The target is the tRNA(fMet)-specific endonuclease VapC, from a type II toxin-antitoxin system of Treponema.

Target sequence: MKYFLDTNVIIDALKDKTELLRSHFEKVNSTDIYIPSIVIAELEYGALHSSNYERNKSLYELFIKEFAVIPFDRQCCESYGRIRQKLSEKGLVIGSNDMLIAATSITYSAVLVTHNVREFSRIDGLVVEDWLK

Starting minibinder sequence: MVLMVAKSPEEALRRLDELVRRALKDPAVMIMLKGADGRLYFGYVKDPRRLSEEEAREKIRRAAEEAFERARRR

Structure prediction before any mutation:
């Protein structure tokens, strides 16, 4: 089973002291964990927007080096289009980056690990887990 | 947070002195160990700044050893 990490999961792993999140990481093979390239873009922006760019960049880069990166590639485009069209038909608003992350997860039949279950549950066909529960 | 990523328990223990020196200036320390089973195991110490060097070294060593023991239980 492939697990894709959302941005907030990585942030909480690097700030969060809860044993529950760490125990979930210990239950899966690290080769089954992937970081969507859109998530890396969000981490880089977060570091640039922070009060200490070099420290925050070094920290997240060290953490994510242990996991493979999954790009938003051409295969993801069809899933993205379907997701956006269906949300539009329902009059629902979801963040642009969240739609790209979800499309990547669906395309590769992955479980999206996120704390933002309410937002992502609006997307049909997306399997979501919250590792803080 | 000071994060140390070690590919083996030996590497983590070899780097312990370096980690302790950095940890005394930081609100948290995390050690990520890659087990032979391919899983990641974690040692964690809260707020080593409030500890003496000797206390911090002992807590960090214990956190690393406990993570290593979980990695070895295979």
């Amino acid at each position: 089973m492939k697990y894709f990490l959302d941005t907030n999961v990585i942030i909480d792993a690097l700030k969060d002291k809860t044993e529950l999140l760490r125990s979930h990481f210990e239950k899966v093979n690290s080769t089954d964990i992937y970081i969507p390239s859109i998530v890396i873009a969000e981490l880089e922006y977060g570091a640039l927007h922070s009060s200490n760019y070099e420290r925050n960049k070094s920290l997240y880069e060290l953490f994510i080096k242990e996991f493979a990166v999954i790009p938003f590639d051409r295969q993801c485009c069809e899933s993205y289009g379907r997701i956006r069209q269906k949300l539009s038909e329902k009059g629902l608003v979801i963040g642009s980056n969240d739609m790209l992350i979800a499309a990547t997860s669906i395309t590769y039949s992955a479980v999206l690990v996120t704390h933002n279950v309410r937002e992502f549950s609006r997307i049909d066909g997306l399997v979501v887990e919250d590792w803080l529960k | 947070m000071v994060l140390m990523v070690a590919k083996s328990p030996e590497e983590a223990l070899r780097r312990l002195d370096e980690l302790v020196r950095r940890a005394l200036k930081d609100p948290a320390v995390m050690i990520m160990l890659k087990g032979a089973d391919g899983r990641l195991y974690f040692g964690y110490v809260k707020d080593p700044r409030r500890l003496s060097e000797e206390e911090a070294r002992e807590k960090i060593r214990r956190a690393a050893e406990e993570a290593f023991e979980r990695a070895r239980r295979r």

Every structure here is computed, and every binding outcome is a prediction from the modelled interface, not a measurement.

## Trial 1

What does Asp26Val + Tyr41Leu, in a loop and the third strand of the binder, do to the starting design?

Result: It is predicted to bind worse. Val26 has no charge to continue Asp26's salt bridge with target Arg55. Leu41 rests against target Glu26 as the tyrosine did, but binder Arg39 loses touch with target Lys27 and Val28. Either substitution could be responsible, and neither is kept.

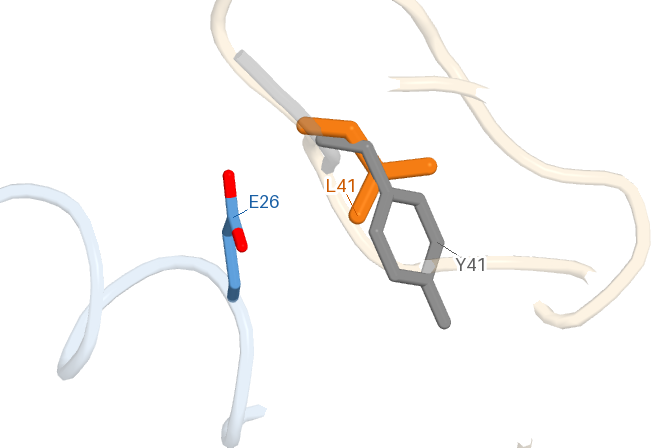
Tyr41Leu beside target Glu26, with the old side chain in gray, the new one in orange and the target in blue. Here and below, any dashes link polar atoms that lie close in one sampled model; a bond that most other predictions lack is treated as absent in the text.

## Trial 2

How does the starting design respond to two loop substitutions, Asp26Tyr + Asp37Glu?

Result: Predicted binding is about the same, so the starting design stays. Tyr26 lies against target Arg55, and an aromatic ring beside arginine may partly make up for the lost salt bridge. Glu37 only grazes target Asn29, where Asp37 had a backbone hydrogen bond, while binder Lys34 gains a salt bridge with target Glu66. Gains and losses may cancel.

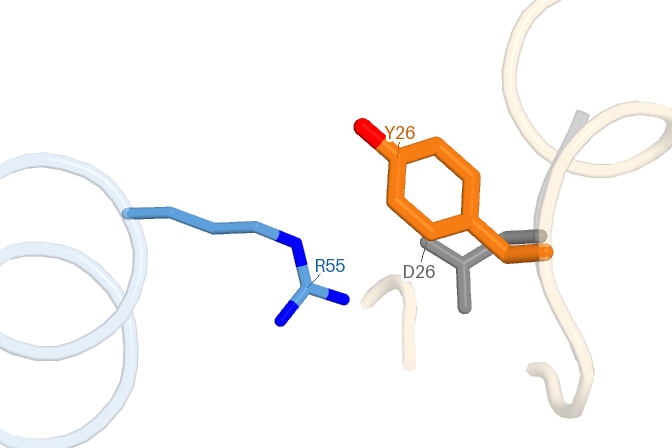
Asp26Tyr shown with target Arg55.

## Trial 3

What happens with Arg39Glu + Lys46Leu, both in the binder's third strand?

Result: The variant is predicted to bind far worse, and it cannot be placed reliably on the target. Arg39 had leaned on target Lys27 and Val28, whereas Lys46 had no lasting contact. The pair makes the binder more negative, which may be unfavorable near target Glu26, but there are no dependable new contacts to check this against.

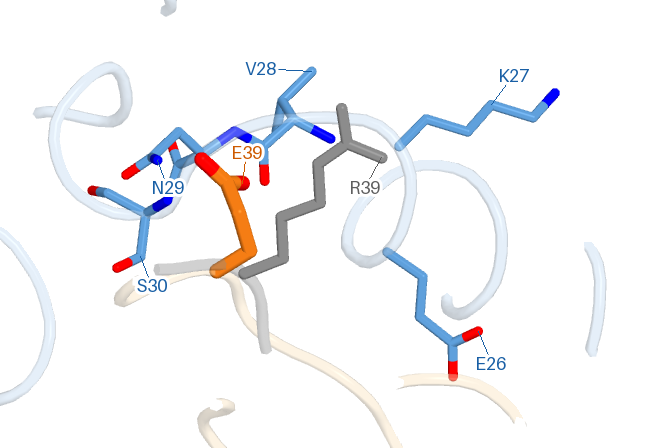
Arg39Glu, with the variant laid onto the earlier design's pose, beside target Glu26, Lys27, Val28, Asn29 and Ser30.

## Trial 4

Does Pro27Asp + Lys34Asn, in a loop and the second strand, change the prediction?

Result: This design is predicted to bind better and becomes the best design so far, carrying both substitutions forward. Lys34 only brushed target Ser30 and Glu66, but Asn34 hydrogen bonds to both, as suits a short amide that can donate and accept. Binder Leu40 also reaches target Phe25, although Asp37 and Arg39 give up contacts. Binder position 27 has no stable contact before or after, so Asn34 is the likelier cause, though it is not tested alone.

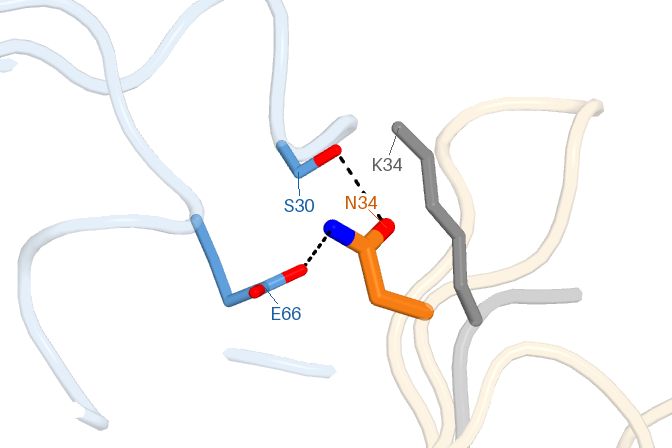
Lys34Asn with target Ser30 and Glu66.

## Trial 5

How does Leu3Asn + Val5Ile fare in the binder's first strand?

Result: It is predicted to bind far worse, with no trustworthy placement on the target. Leu3 had nestled against target Leu59, Leu62 and Phe63, a hydrophobic patch with little to offer a polar amide. That mismatch is a plausible cause, although the extra bulk of Ile5 may also matter.

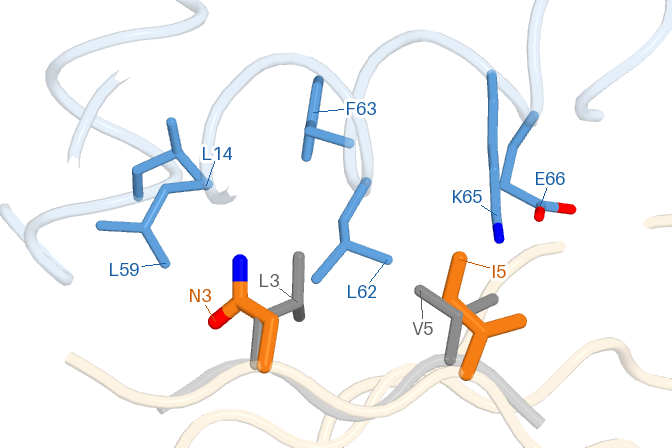
Leu3Asn + Val5Ile with target Leu14, Leu59, Leu62, Phe63, Lys65 and Glu66.

## Trial 6

What follows from Asn34Arg + Phe42Lys, in the second and third strands?

Result: Predicted binding is far worse, and no reliable bound arrangement emerges. The binder gives up the amide that bonded to target Ser30 and Glu66, along with the ring that lay against target Arg22, Phe25 and Glu26. Long, charged side chains probably replace these poorly, and Lys42 could be repelled by target Arg22.

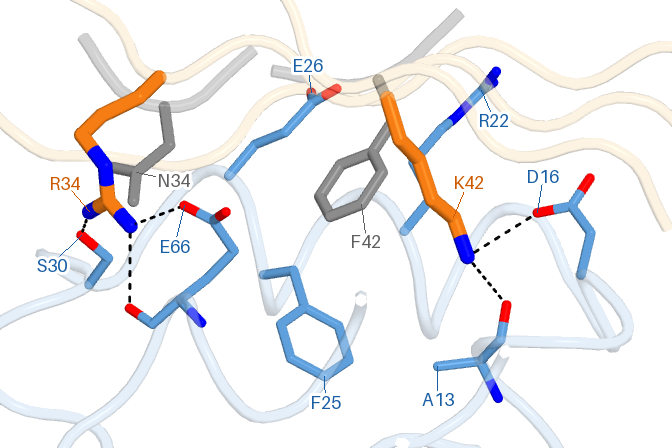
Asn34Arg + Phe42Lys with target Arg22, Phe25, Glu26, Ser30 and Glu66 among the residues drawn.

## Trial 7

What is the effect of Val5Ala + Leu40Val, which shortens side chains in the first and third strands?

Result: The design is predicted to bind far worse. Val5 had sat against target Leu62 and Glu66, but Ala5 hardly reaches Glu66. Val40 only skims target Phe25, Ser30 and Phe67, where leucine fitted closely, and binder Asn34 loses its bond to Ser30. Both new residues are still nonpolar, which suggests that reach matters as well as hydrophobicity.

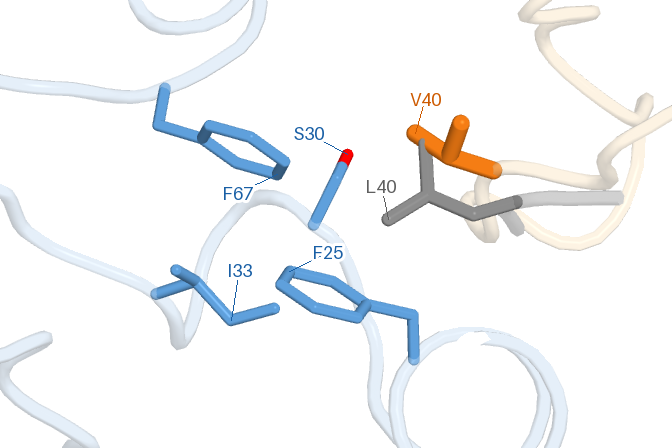
Leu40Val with target Phe25, Ser30, Ile33 and Phe67.

## Trial 8

What if two third-strand residues trade places, as in Leu40Phe + Phe42Leu?

Result: The swap is predicted to bind worse. Phe40 keeps target Ser30 and Phe67 but loses Phe25. Leu42 holds on to target Arg22, Phe25 and the backbone hydrogen bond with Glu26, yet no longer fits closely against Glu26. Binder Tyr44 also shifts its packing from target Asp16 and Arg22 to Thr18. The two sites appear to prefer different shapes.

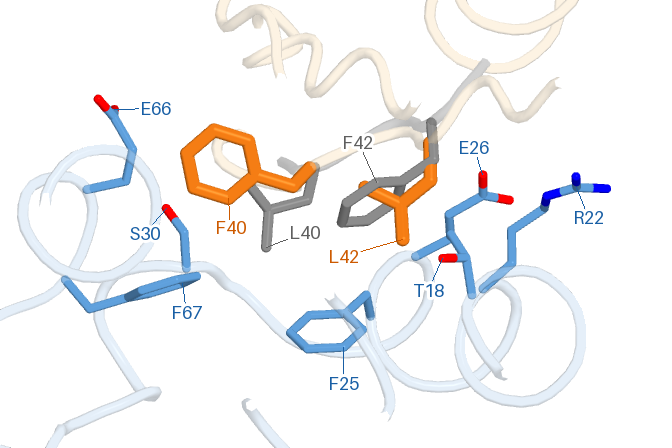
Leu40Phe + Phe42Leu with target Thr18, Arg22, Phe25, Glu26, Ser30, Glu66 and Phe67.

## Trial 9

Where does Arg39Glu + Phe42Tyr, again in the third strand, leave the design?

Result: It is predicted to bind far worse, and it sits differently on the target. Phe42 had faced target Arg22, Phe25 and Glu26, whereas Tyr42 meets Leu62, Lys65 and Glu66, hydrogen bonding to the last. Glu39 loses arginine's faint contact with target Asn29. The added hydroxyl may not suit the original site, but Arg39Glu also features in trial 3 and could equally be the cause.

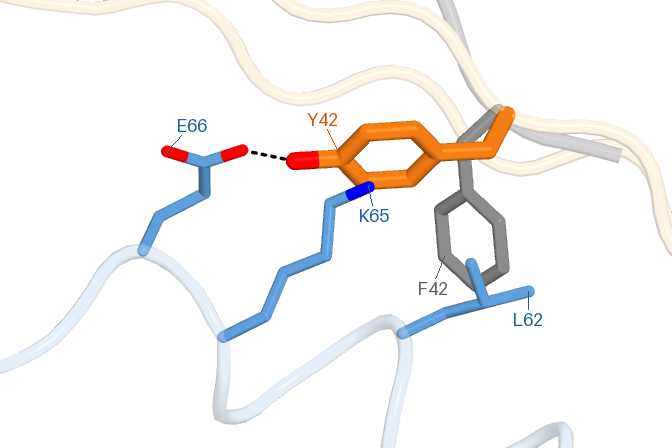
Phe42Tyr, with the old binder laid onto the new pose, beside target Leu62, Lys65 and Glu66.

## Trial 10

What comes of Tyr44Phe + Ala64Val, in the third strand and second helix?

Result: The pair is predicted to bind better, and both substitutions join the best design so far. Phe44 loses tyrosine's hydrogen bond to target Asp16 but keeps its ring against Asp16 and Arg22, so the hydroxyl seems dispensable. Binder position 64 has no consistent target contact either way. Elsewhere, binder Met1 reaches target Lys15 and binder Asp37 regains its backbone hydrogen bond to target Asn29. The contacts at the substituted positions do not themselves explain the gain.

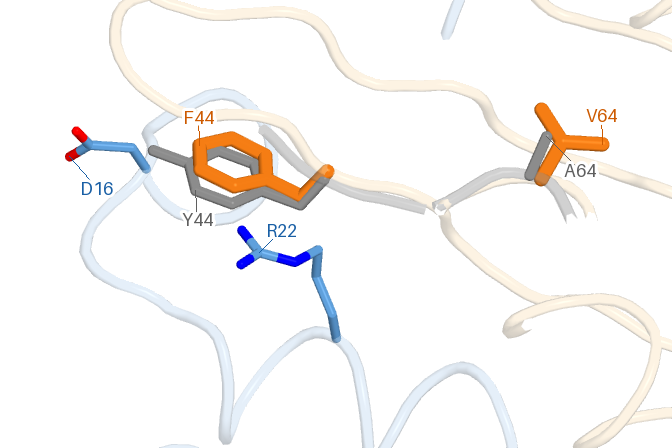
Tyr44Phe + Ala64Val, shown with target Asp16 and Arg22.

## Trial 11

How does Asp26Glu + Met30Leu, in a loop and the second strand, compare with the best design so far?

Result: It is predicted to bind far worse. Binder Glu26 preserves the salt bridge with target Arg55, but Leu30 leaves methionine's place against target Arg22 and only brushes Ala13 and Leu14. Binder Met32, Asp37 and Phe42 lose contacts too. Branched leucine may fit less well than flexible methionine, though the pair does not isolate that effect.

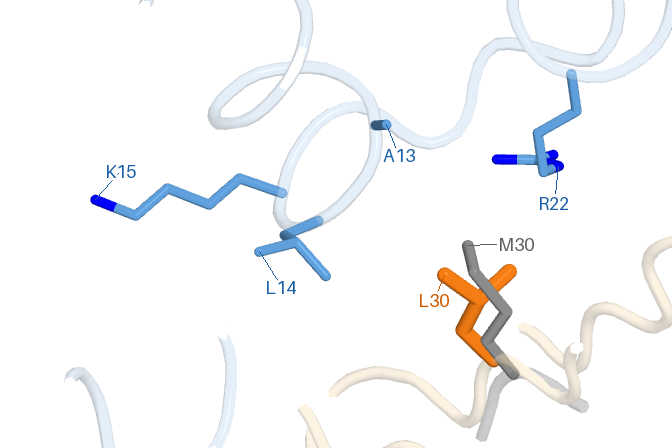
Met30Leu with target Ala13, Leu14, Lys15 and Arg22.

## Trial 12

What does Met1Gln + Leu40His do at the binder's N-terminus and third strand?

Result: Binding is predicted to be far worse. Gln1 makes only glancing contact where methionine rested on target Leu14 and Lys15. His40 hydrogen bonds to target Ser30 and Glu66 and still meets Phe67, but it loses Phe25, while binder Asn34 loses its bond to Ser30. The new polar bonds apparently do not repay the lost nonpolar contact.

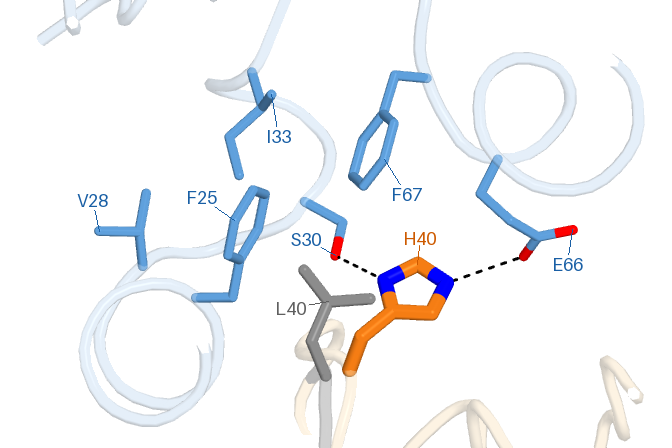
Leu40His with target Phe25, Val28, Ser30, Ile33, Glu66 and Phe67.

## Trial 13

What happens when Leu3Phe + Leu40Phe puts rings in the first and third strands?

Result: This variant is predicted to bind far worse. Phe3 keeps leucine's partners and adds target Leu14, while Phe40 exchanges target Phe25 for Glu66. Binder Asn34 loses its hydrogen bonds to target Ser30 and Glu66, perhaps crowded by the larger ring. Phe40 also misses Phe25 in trial 8, although neither trial tests it alone.

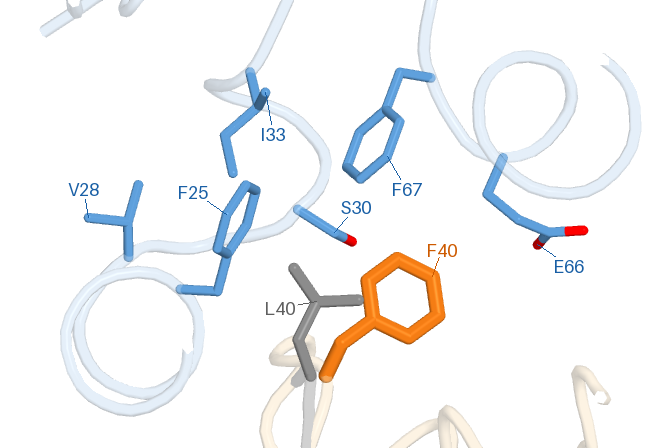
Leu40Phe with target Phe25, Val28, Ser30, Ile33, Glu66 and Phe67.

## Trial 14

How do the loop substitutions Lys7Arg + Asp26Glu fare?

Result: Predicted binding is essentially unchanged, and neither is kept. Arg7 forms a salt bridge with target Glu66, where lysine had no regular partner, and binder Glu26 maintains the one with target Arg55. Binder Met1 adds a backbone hydrogen bond to Arg55. These additions may be worth little, or may offset a cost of the longer acid.

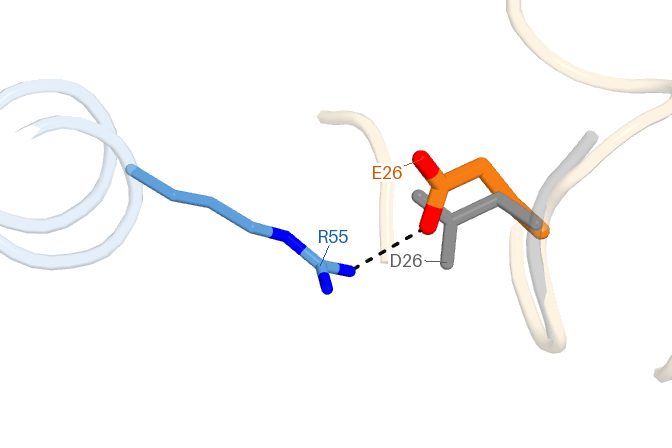
Asp26Glu beside target Arg55.

## Trial 15

And what of Lys7Arg + Met30Leu, in a loop and the second strand?

Result: It is predicted to bind about as well as the best design so far, which stays. Arg7 again pairs with target Glu66, while Leu30 has only light contact with target Ala13, Leu14 and methionine's former partner Arg22. Met30Leu and Asp26Glu are thus each tolerated alongside Lys7Arg. Either Arg7 compensates for them, or the large drop in trial 11 requires both together.

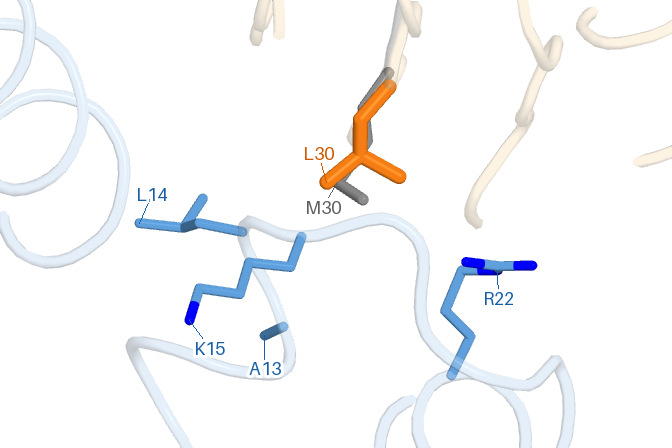
Met30Leu near target Ala13, Leu14, Lys15 and Arg22.

## Trial 16

What is the effect of Phe44Ser + Arg70Gln, in the third strand and second helix?

Result: The design is predicted to bind worse. Ser44 hydrogen bonds to target Asp16 and Arg22 but lacks the ring that covered them. Gln70 cannot keep arginine's salt bridge with target Glu26, although binder Arg74 forms one instead, and binder Met32 and Tyr41 lose packing. The new polar contacts seem insufficient to replace what is removed.

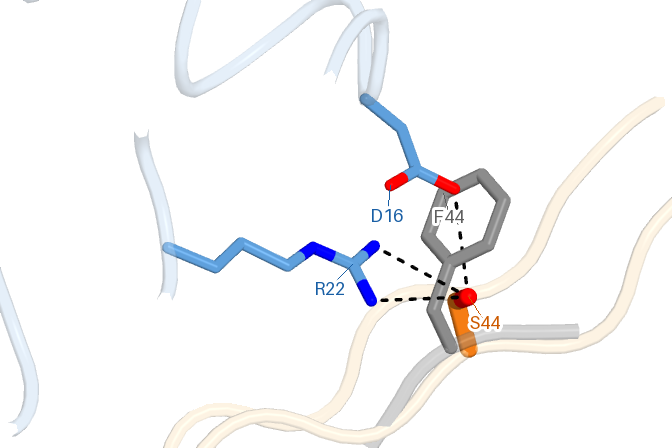
Phe44Ser with target Asp16 and Arg22.

## The final design

Which design is best overall?

It is the one from trial 10, which carries Pro27Asp + Lys34Asn + Tyr44Phe + Ala64Val and is predicted to bind far better than the start, with a confidently modelled interface.

Final sequence: MVLMVAKSPEEALRRLDELVRRALKDDAVMIMLNGADGRLYFGFVKDPRRLSEEEAREKIRRAVEEAFERARRR

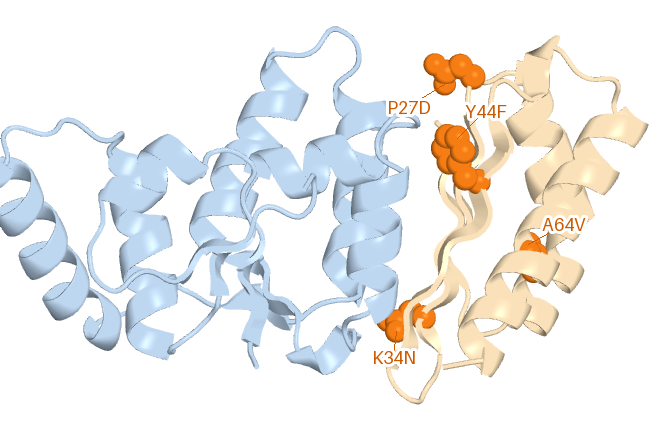
The whole final complex, with the target in pale blue, the binder in pale orange and side chains that differ from the start as orange spheres.

## What the target wants

What do the predictions favor in a binder?

They favor nonpolar side chains of well-matched size along the binder's strands, although paired substitutions make each preference an inference. Leu3 covers target Leu59, Leu62 and Phe63, Val5 meets target Glu66, and Met32, never varied, lies against target Phe63, Glu66 and Phe67. Leucine suits position 40, against target Phe25, Ser30 and Phe67, and phenylalanine suits positions 42 and 44, around target Arg22.

Among polar contacts, the predictions favor a short amide at binder position 34, bonding to target Ser30 and Glu66. The best design also keeps salt bridges from Asp26 to target Arg55 and from Arg70 to target Glu26, plus backbone hydrogen bonds from Asp37 and Gly38 to target Asn29 and Ser30.

The predictions disfavor pairs that make these nonpolar positions polar, shrink or enlarge Leu40, or put glutamate at binder position 39. They also suggest avoiding new hydrogen bonds that come at the price of existing packing.